User: How does this starting minibinder sit on its target, a bacterial DUF4160 domain-containing protein?

Target: MKSLKHEEVDTQGGLFEMANLSPKRTGLPFVVWISPKAGARHDVRVKVSKSPKVHPSELIAIAIRPDVHEVGSNKMSAGDLAILKKWIAANYDVIVKYWDGEIECTEDAIAALKPID

Starting binder: QEEEPLPGESLAERLERIAYRAAEENDITADGLIIRVPPYPDGTLNIIFRVVGVVIARARARLRHHQ

A model of the two together, with the target as the first chain:
Amino acid sequence: MKSLKHEEVDTQGGLFEMANLSPKRTGLPFVVWISPKAGARHDVRVKVSKSPKVHPSELIAIAIRPDVHEVGSNKMSAGDLAILKKWIAANYDVIVKYWDGEIECTEDAIAALKPID
Amino acid sequence: QEEEPLPGESLAERLERIAYRAAEENDITADGLIIRVPPYPDGTLNIIFRVVGVVIARARARLRHHQ
């Protein structure tokens, strides 16, 4: 028997957590989602949706290193990707620290993020 | 609401996908929405939707075991 119940997720907190970030908060013309790693086998990603109403089939997964690019079948327009890259650059440290668990509290991660413009 | 894993999907990716689906199915929107999936020892996910300090909705899903 393996002790898989003690894997990468903190048993005192939620098993998994994530947050959306609206245009009002970010200055972006779309919604961004951030999350901790929480056992993911890939490096840090954010997700993008056109509106706060989530349609899972329309989410766009974005890797942020070594460069910012779409992963998977859904793509952003070149203009939207360019403005997203600006926001990611301004908030790179917070996004990575939240993914890595250095910022554990989701509310603290949200509060540390800066809007563009 | 039973969820099957996708090929090569990690547990984290699976929980994320289920959380997005629950938000869609329950028509949940909010600025600064936080979605949490607490521990689920019996395979039942009790998904919590909140904004800072306030629970605004809950949803349930069933997670099938995967080896």
């Amino acid at each position: 028997m393996k002790s898989l119940k003690h894997e990468e997720v903190d048993t005192q907190g939620g098993l998994f957590e994530m947050a959306n970030l609206s245009p009002k908060r970010t200055g972006l013309p779309f919604v961004v989602w951030i999350s901790p790693k929480a056992g993911a086998r890939h490096d840090v990603r954010v997700k993008v949706s056109k509106s706060p109403k989530v349609h899972p089939s329309e989410l766009i997964a974005i890797a942020i290193r070594p460069d910012v690019h779409e992963v998977g079948s859904n793509k952003m327009s070149a203009g939207d990707l360019a403005i997203l890259k600006k926001w990611i650059a301004a908030n790179y440290d917070v996004i990575v620290k939240y993914w890595d668990g250095e910022i554990e509290c989701t509310e603290d991660a949200i509060a540390a993020l800066k809007p563009i413009d | 609401q039973e969820e099957e894993p996708l090929p090569g999907e990690s547990l984290a990716e699976r929980l994320e996908r289920i959380a997005y689906r629950a938000a869609e199915e329950n028509d949940i929107t909010a600025d600064g929405l936080i979605i949490r999936v607490p521990p689920y020892p019996d395979g039942t996910l009790n998904i919590i939707f909140r904004v800072v300090g306030v629970v605004i909705a809950r949803a349930r899903a069933r997670l099938r075991h995967h080896q």

Model: The binder's first strand and the loop before it run along the target's Phe16 to Asn20, joined by backbone hydrogen bonds. Its first helix covers a hydrophobic patch that includes target Phe16, Met18 and Trp33, with salt bridges around the edges. All structures and binding effects here are computed estimates that experiments would have to confirm.

User: With the starting design as the current lead, what is the expected effect of Asp31Ala?

Model: It is expected to diminish binding. In the binder's loop, Asp31 hydrogen-bonds to target Ser22 and forms a salt bridge with target Arg25. Alanine can do neither, which may contribute, though the mutant has no reliable pose to inspect.

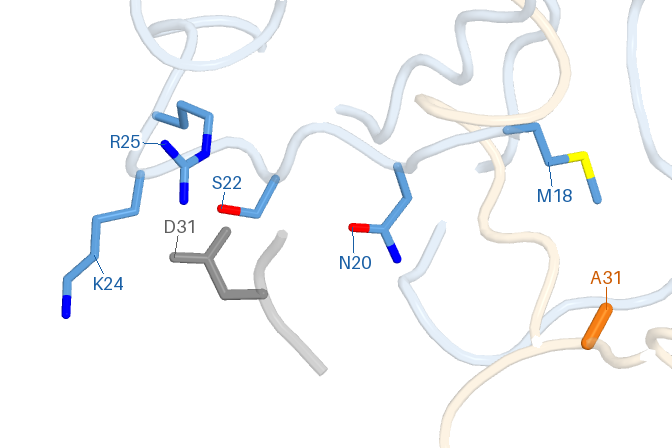
Asp31Ala, overlaid on the lead's pose near target Ser22 and Arg25, with the old side chain gray, the new one orange and target residues blue. In every panel, a dashed line is a polar contact in that particular model; the text counts only contacts that most of the models share.

User: Should Asp31Pro be avoided?

Model: Not necessarily; it is predicted to be neutral. Proline only grazes target Asn20, Ser22 and Pro52, while binder Ala23 gains contact with target Val54. Aspartate's polar bonds are therefore dispensable in this mutant, perhaps because proline stiffens the loop in a way alanine cannot.

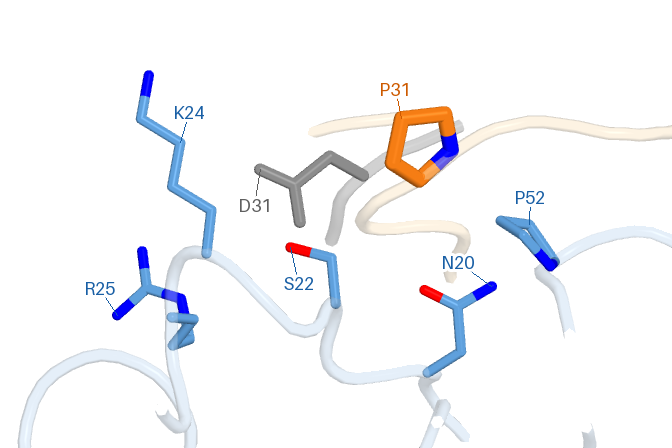
Asp31Pro beside target Asn20, Ser22 and Pro52.

User: Claim: Arg36Asp + Pro39Leu + Gly53Arg binds about as well as the current lead. True or false?

Model: False; it is predicted to bind worse, with no dependable placement. Binder Arg36 pairs with target Glu17, so aspartate would replace attraction with repulsion. That is a plausible cause, but the other mutations, both at the fringe of the interface, could contribute.

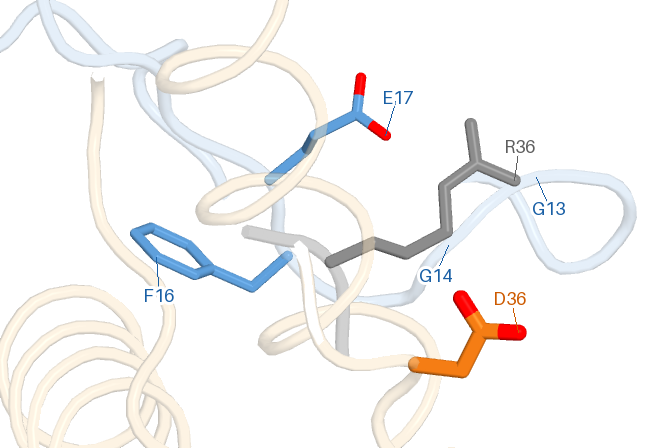
Arg36Asp, overlaid on the lead's pose near target Phe16 and Glu17.

User: What should Asp31Glu + Arg36Gln do to binding?

Model: Little change is expected. The longer Glu31 still touches target Ser22 but forms its salt bridge with target Lys24. Gln36 lies against target Glu17 without the charge pairing, and binder Thr29 gains a hydrogen bond to the backbone of target Lys53. An uncharged residue at 36 seems tolerable in this combination.

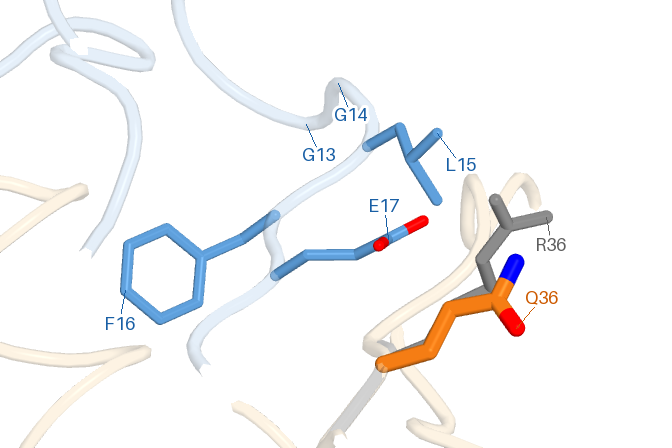
Arg36Gln beside target Phe16 and Glu17.

User: Is Tyr20Leu + Pro38Leu + Tyr40Glu one to avoid?

Model: No, it boosts predicted binding and becomes the current lead. On the binder's helix, Leu20 keeps tyrosine's contacts with target Met18, Trp33, Pro56 and Leu59, while losing Val54. Binder Leu38 only brushes target Gly14, and position 40 has no lasting contact before or after. Leucine may fit the hydrophobic patch more comfortably, but no mutation here can take sole credit.

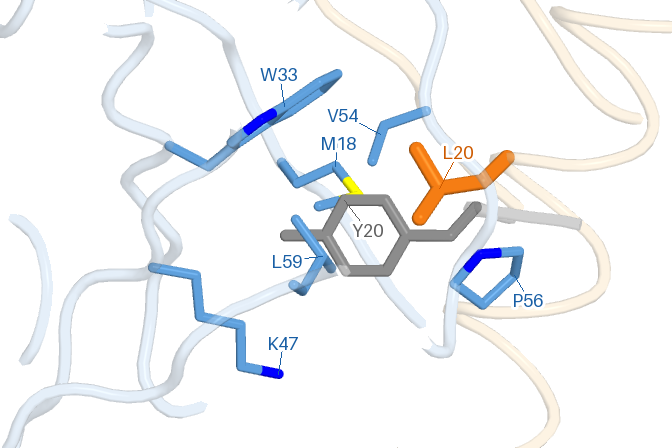
Tyr20Leu among target Met18, Trp33, Pro56 and Leu59.

User: True or false: Pro39Val + Gly53Arg roughly matches the current lead.

Model: True, according to the predictions. Valine takes over proline's contact with target Leu15. Binder Gly53's backbone hydrogen bond to target Glu107 gives way to a glancing touch from arginine, despite the opposite charges. Binder Ala23 and Glu24 gain contact with target Val54, possibly compensating.

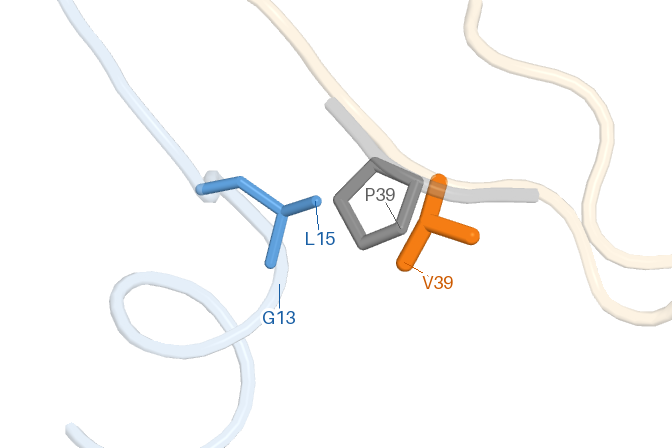
Pro39Val near target Gly13 and Leu15.

User: What is expected of Ala12Ser + Asp31Ile?

Model: Weaker binding is expected. On the helix, Ala12 only grazes target Phe16, whereas serine rests against target Ala40. Ile31 still touches target Ser22 but loses the hydrogen bond. Since proline is tolerated without that bond, isoleucine may instead suit the loop's shape poorly, though the serine could also be responsible.

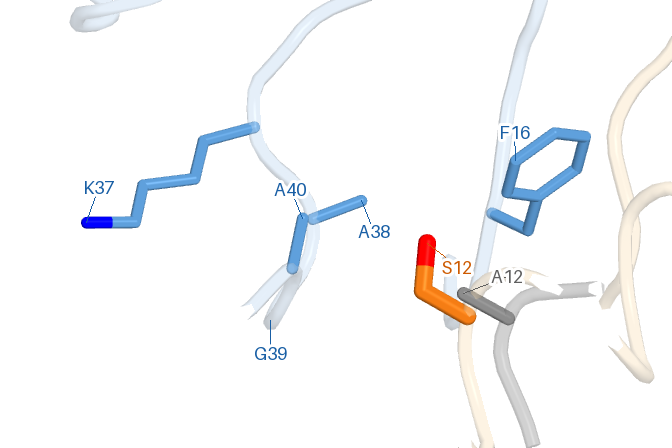
Ala12Ser near target Phe16, Gly39 and Ala40.

User: Should Gly32Thr + Ile35Trp be avoided?

Model: Yes, predicted binding drops, and the pose becomes uncertain. Binder Gly32 hydrogen-bonds through its backbone to target Asn20, and binder Ile35 pairs with the backbone of target Met18 while lying against that residue. Either larger side chain could crowd this close approach.

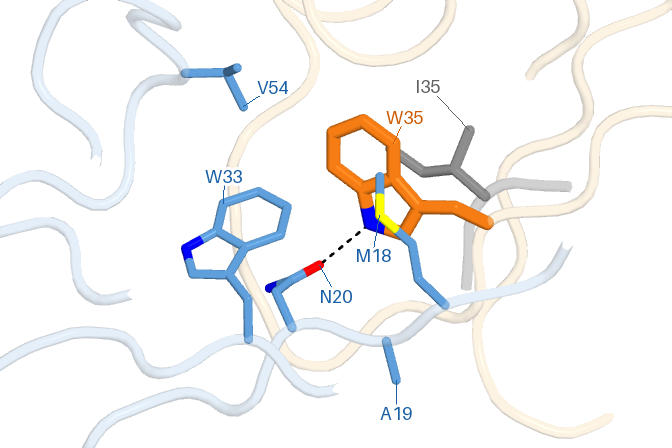
Ile35Trp near target Met18, Asn20 and Trp33.

User: Claim: Glu16Met + Glu24Tyr + Val37Leu and the current lead bind about equally. True or false?

Model: True, as modelled. Binder Met16 loses glutamate's salt bridge to target Lys47 but still lies against it and target Phe16 and Met18, so hydrophobic contact may stand in for charge. Tyr24 extends the contact with target His55 to Lys53 and Val54. Leu37 preserves the backbone bonds to target Leu15 and Phe16.

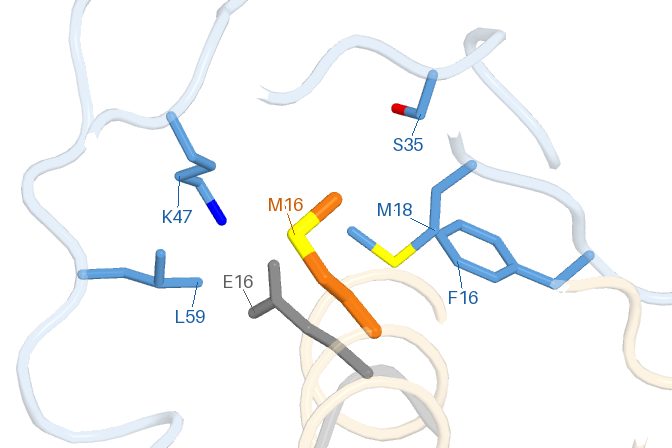
Glu16Met among target Phe16, Met18 and Lys47.

User: How is Ala12Leu + Arg36Pro + Val37Ile expected to affect binding?

Model: It is expected to have essentially no effect, although the pose shifts. Leu12 reaches target Gly39 and Ala40. Pro36 touches target Glu17 without a salt bridge, again suggesting that this charge pair is optional. Ile37 keeps the backbone bond to target Phe16 but loses the one to target Leu15.

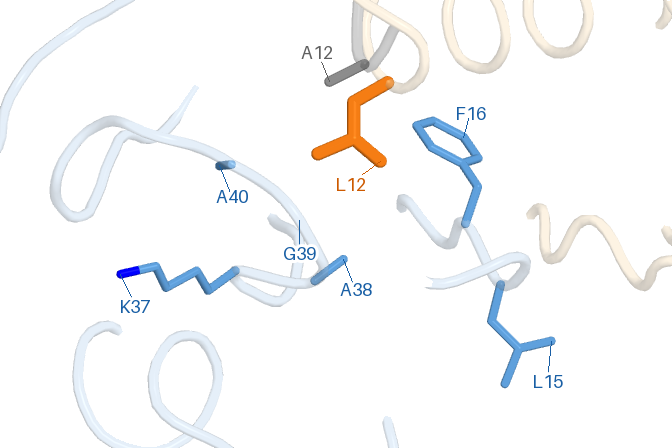
Ala12Leu near target Phe16, Gly39 and Ala40.

User: Should I avoid Leu45Phe?

Model: Not necessarily; the prediction is neutral. On the binder's second strand, Leu45 hardly reaches target Leu15, and phenylalanine makes no consistent contact. This position appears to contribute little to the interface.

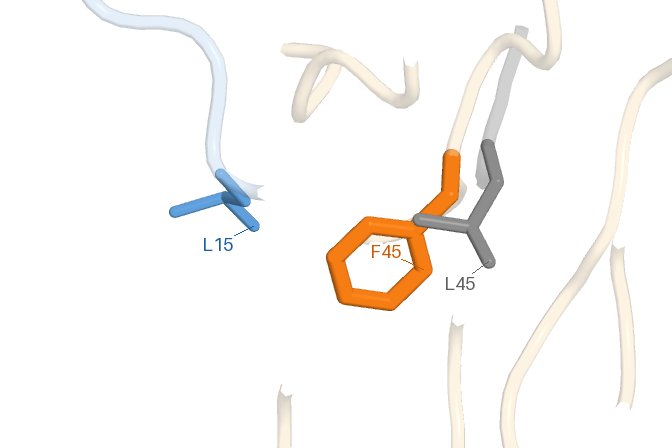
Leu45Phe near target Leu15.

User: True or false: Glu16Asp + Ala19Gly + Ile34Thr binds about like the current lead.

Model: False; it is predicted to bind far worse, with no trustworthy pose. The shorter Asp16 may struggle to reach target Lys47. Glycine at 19, where alanine just skims target Phe16, could loosen the binder's helix. Thr34 adds a hydroxyl where isoleucine lies against target Glu17, Thr106, Glu107 and Ile110. These possible costs cannot be separated.

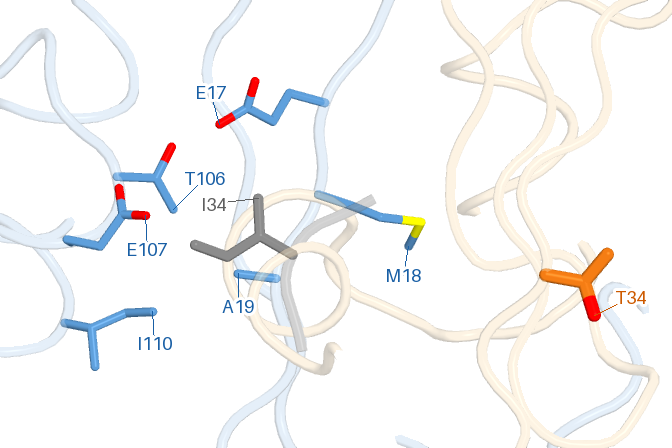
Ile34Thr, overlaid on the lead's pose near target Glu17, Thr106, Glu107 and Ile110.

User: What is the expected effect of Gly32Tyr?

Model: Binding is expected to weaken, and the mutant finds no convincing placement. Binder Gly32 brings its backbone up to target Asn20. This mutation and the earlier combination containing threonine both fit a loop that needs glycine's small size or unusual backbone angles.

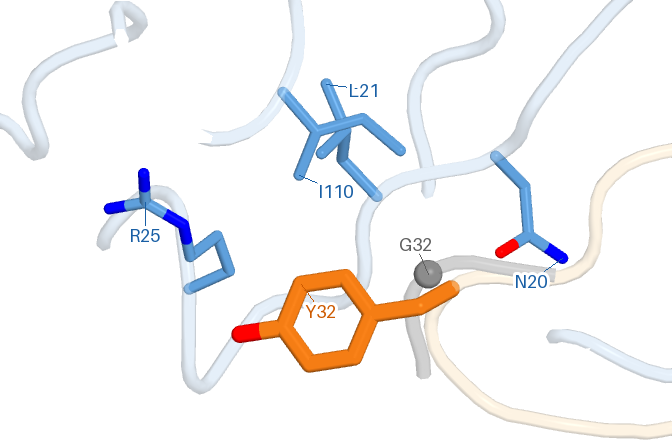
Gly32Tyr near target Asn20, Leu21 and Arg25.

User: Should Val37Leu on its own be avoided?

Model: Not necessarily; predicted binding holds level. Leucine keeps both the backbone bond and the side-chain contact with target Phe16. The pose shifts, and the backbone bond to target Leu15 disappears, while binder Leu38 gains contact there. Position 37 seems to accept several aliphatic shapes.

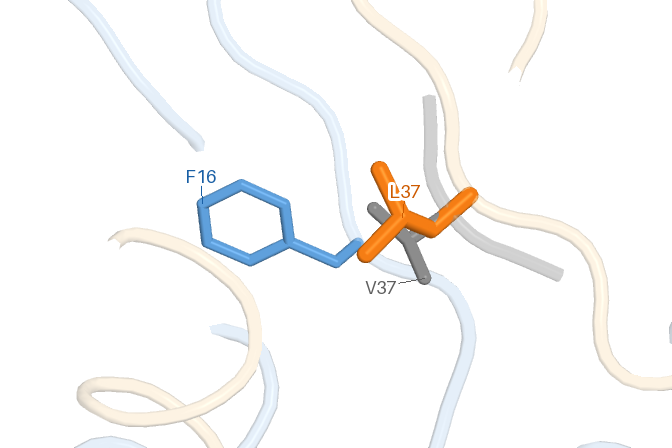
Val37Leu beside target Phe16.

User: Claim: Leu15Glu leaves binding about the same. True or false?

Model: True, in the predictions. The binder's Leu15 touches the target's Leu15 and Phe16, and glutamate retains only Phe16, perhaps through its methylene groups. Binder Val37 and Pro39 also lose their links to target Leu15, while binder Ile35 regains target Trp33. Contact with target Leu15 appears expendable.

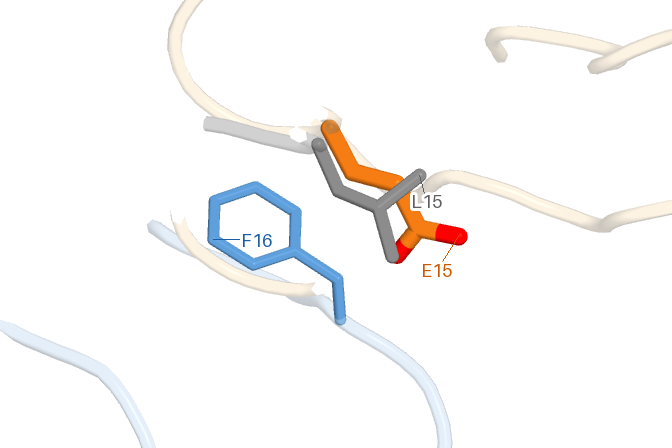
Leu15Glu beside target Phe16, with the old binder overlaid on the new pose.

User: What should Leu20Asp do to binding?

Model: It is expected to diminish binding greatly, leaving no reliable pose. Binder Leu20 nestles among target Met18, Trp33, Pro56 and Leu59. A short, charged side chain would probably fill that space poorly and be costly to strip of water, unlike either leucine or the original tyrosine.

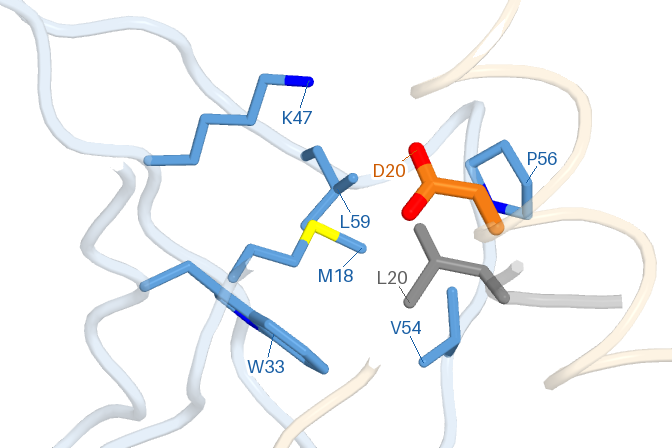
Leu20Asp among target Met18, Trp33, Pro56 and Leu59.

User: Is Ile34Val best avoided?

Model: No, it greatly boosts predicted binding and becomes the current lead. Valine keeps target Glu17 and Thr106 but gives up Glu107 and Ile110. Binder Thr29 regains target Pro52, and binder Val52 loses target Glu107. These contacts do not explain so large a gain. Removing one carbon may relieve crowding and let the strand settle. Threonine is similar in size, but it is polar and comes with other mutations in its mutant.

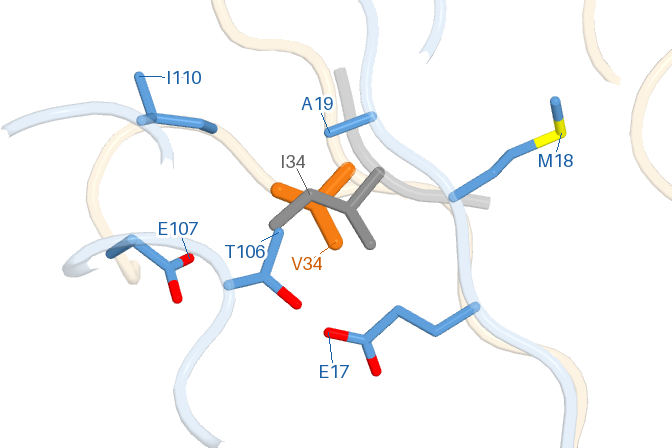
Ile34Val near target Glu17, Thr106, Glu107 and Ile110.

User: True or false: Ser10Asp + Leu15Phe binds about as well as the current lead.

Model: False; it is predicted to bind better and takes over as the current lead. In this lead's predecessor, binder Ser10 has no stable contact, whereas aspartate touches target Ala40 and Arg41 and hydrogen-bonds to the latter's backbone. Binder Phe15, like leucine, lies against target Phe16. The pose shifts, with binder Ala12 meeting target Phe16 and binder Glu13 forming a salt bridge with target Arg45. The helix's start may be better anchored, through either mutation or both.

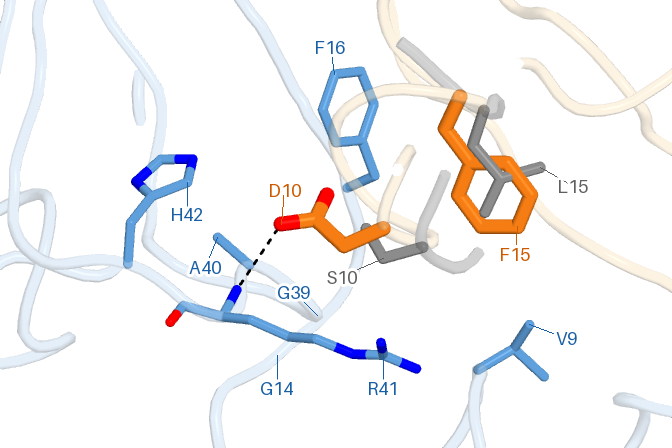
Ser10Asp + Leu15Phe near target Phe16, Ala40 and Arg41.

User: What is the expected effect of Pro41Ala?

Model: No real effect is expected, so the current lead stays. Neither residue maintains contact with the target from this binder loop. The pose shifts and binder Glu13 loses its salt bridge to target Arg45, suggesting that this bridge is not essential.

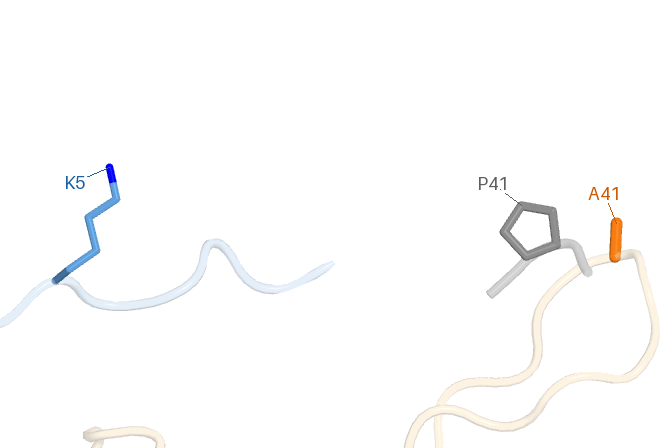
Pro41Ala with target Lys5.

User: Which design is best overall?

Model: The current lead, which is predicted to bind far better than the start and has a confidently modelled interface. It carries Ser10Asp + Leu15Phe + Tyr20Leu + Ile34Val + Pro38Leu + Tyr40Glu.

Final binder: QEEEPLPGEDLAERFERIALRAAEENDITADGLVIRVLPEPDGTLNIIFRVVGVVIARARARLRHHQ

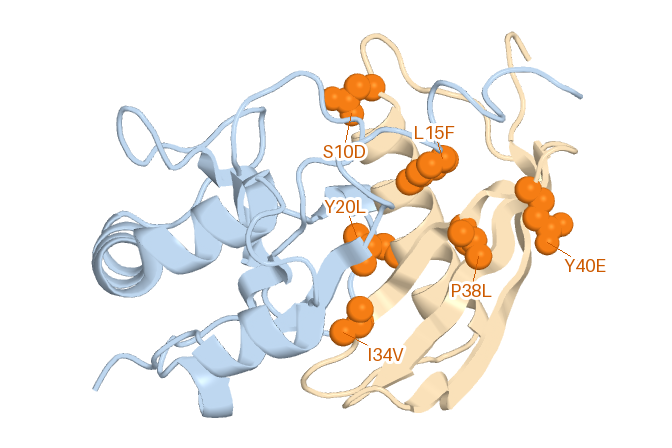
The whole final complex, with the target pale blue, the binder pale orange and side chains that differ from the start as orange spheres.

User: What does this target want from a binder?

Model: The predictions favor a loop and strand, binder positions 30 to 37, whose backbone bonds to target Asn20, Met18 and Phe16. That stretch does best with glycine at 32 and compact, nonpolar valine at 34, alongside isoleucine at 35 and an aliphatic residue at 37. Aspartate suits 31, though proline is tolerated, as is glutamate in combination.

On the binder's helix, they favor a hydrophobic residue such as leucine at 20, facing target Met18, Trp33, Pro56 and Leu59, and a long side chain at 16, either glutamate or methionine. Asp10 with Phe15 is favored near the helix's start. The salt bridges from binder positions 13, 16 and 36 appear negotiable, and positions 41 and 45 seem to matter little.

The clearest changes to avoid are aspartate at 20, a bulky residue at 32 and alanine at 31. Isoleucine at 31, threonine at 34, tryptophan at 35, aspartate at 16 or 36 and glycine at 19 are also suspect, but each appears only in a combination predicted to bind worse.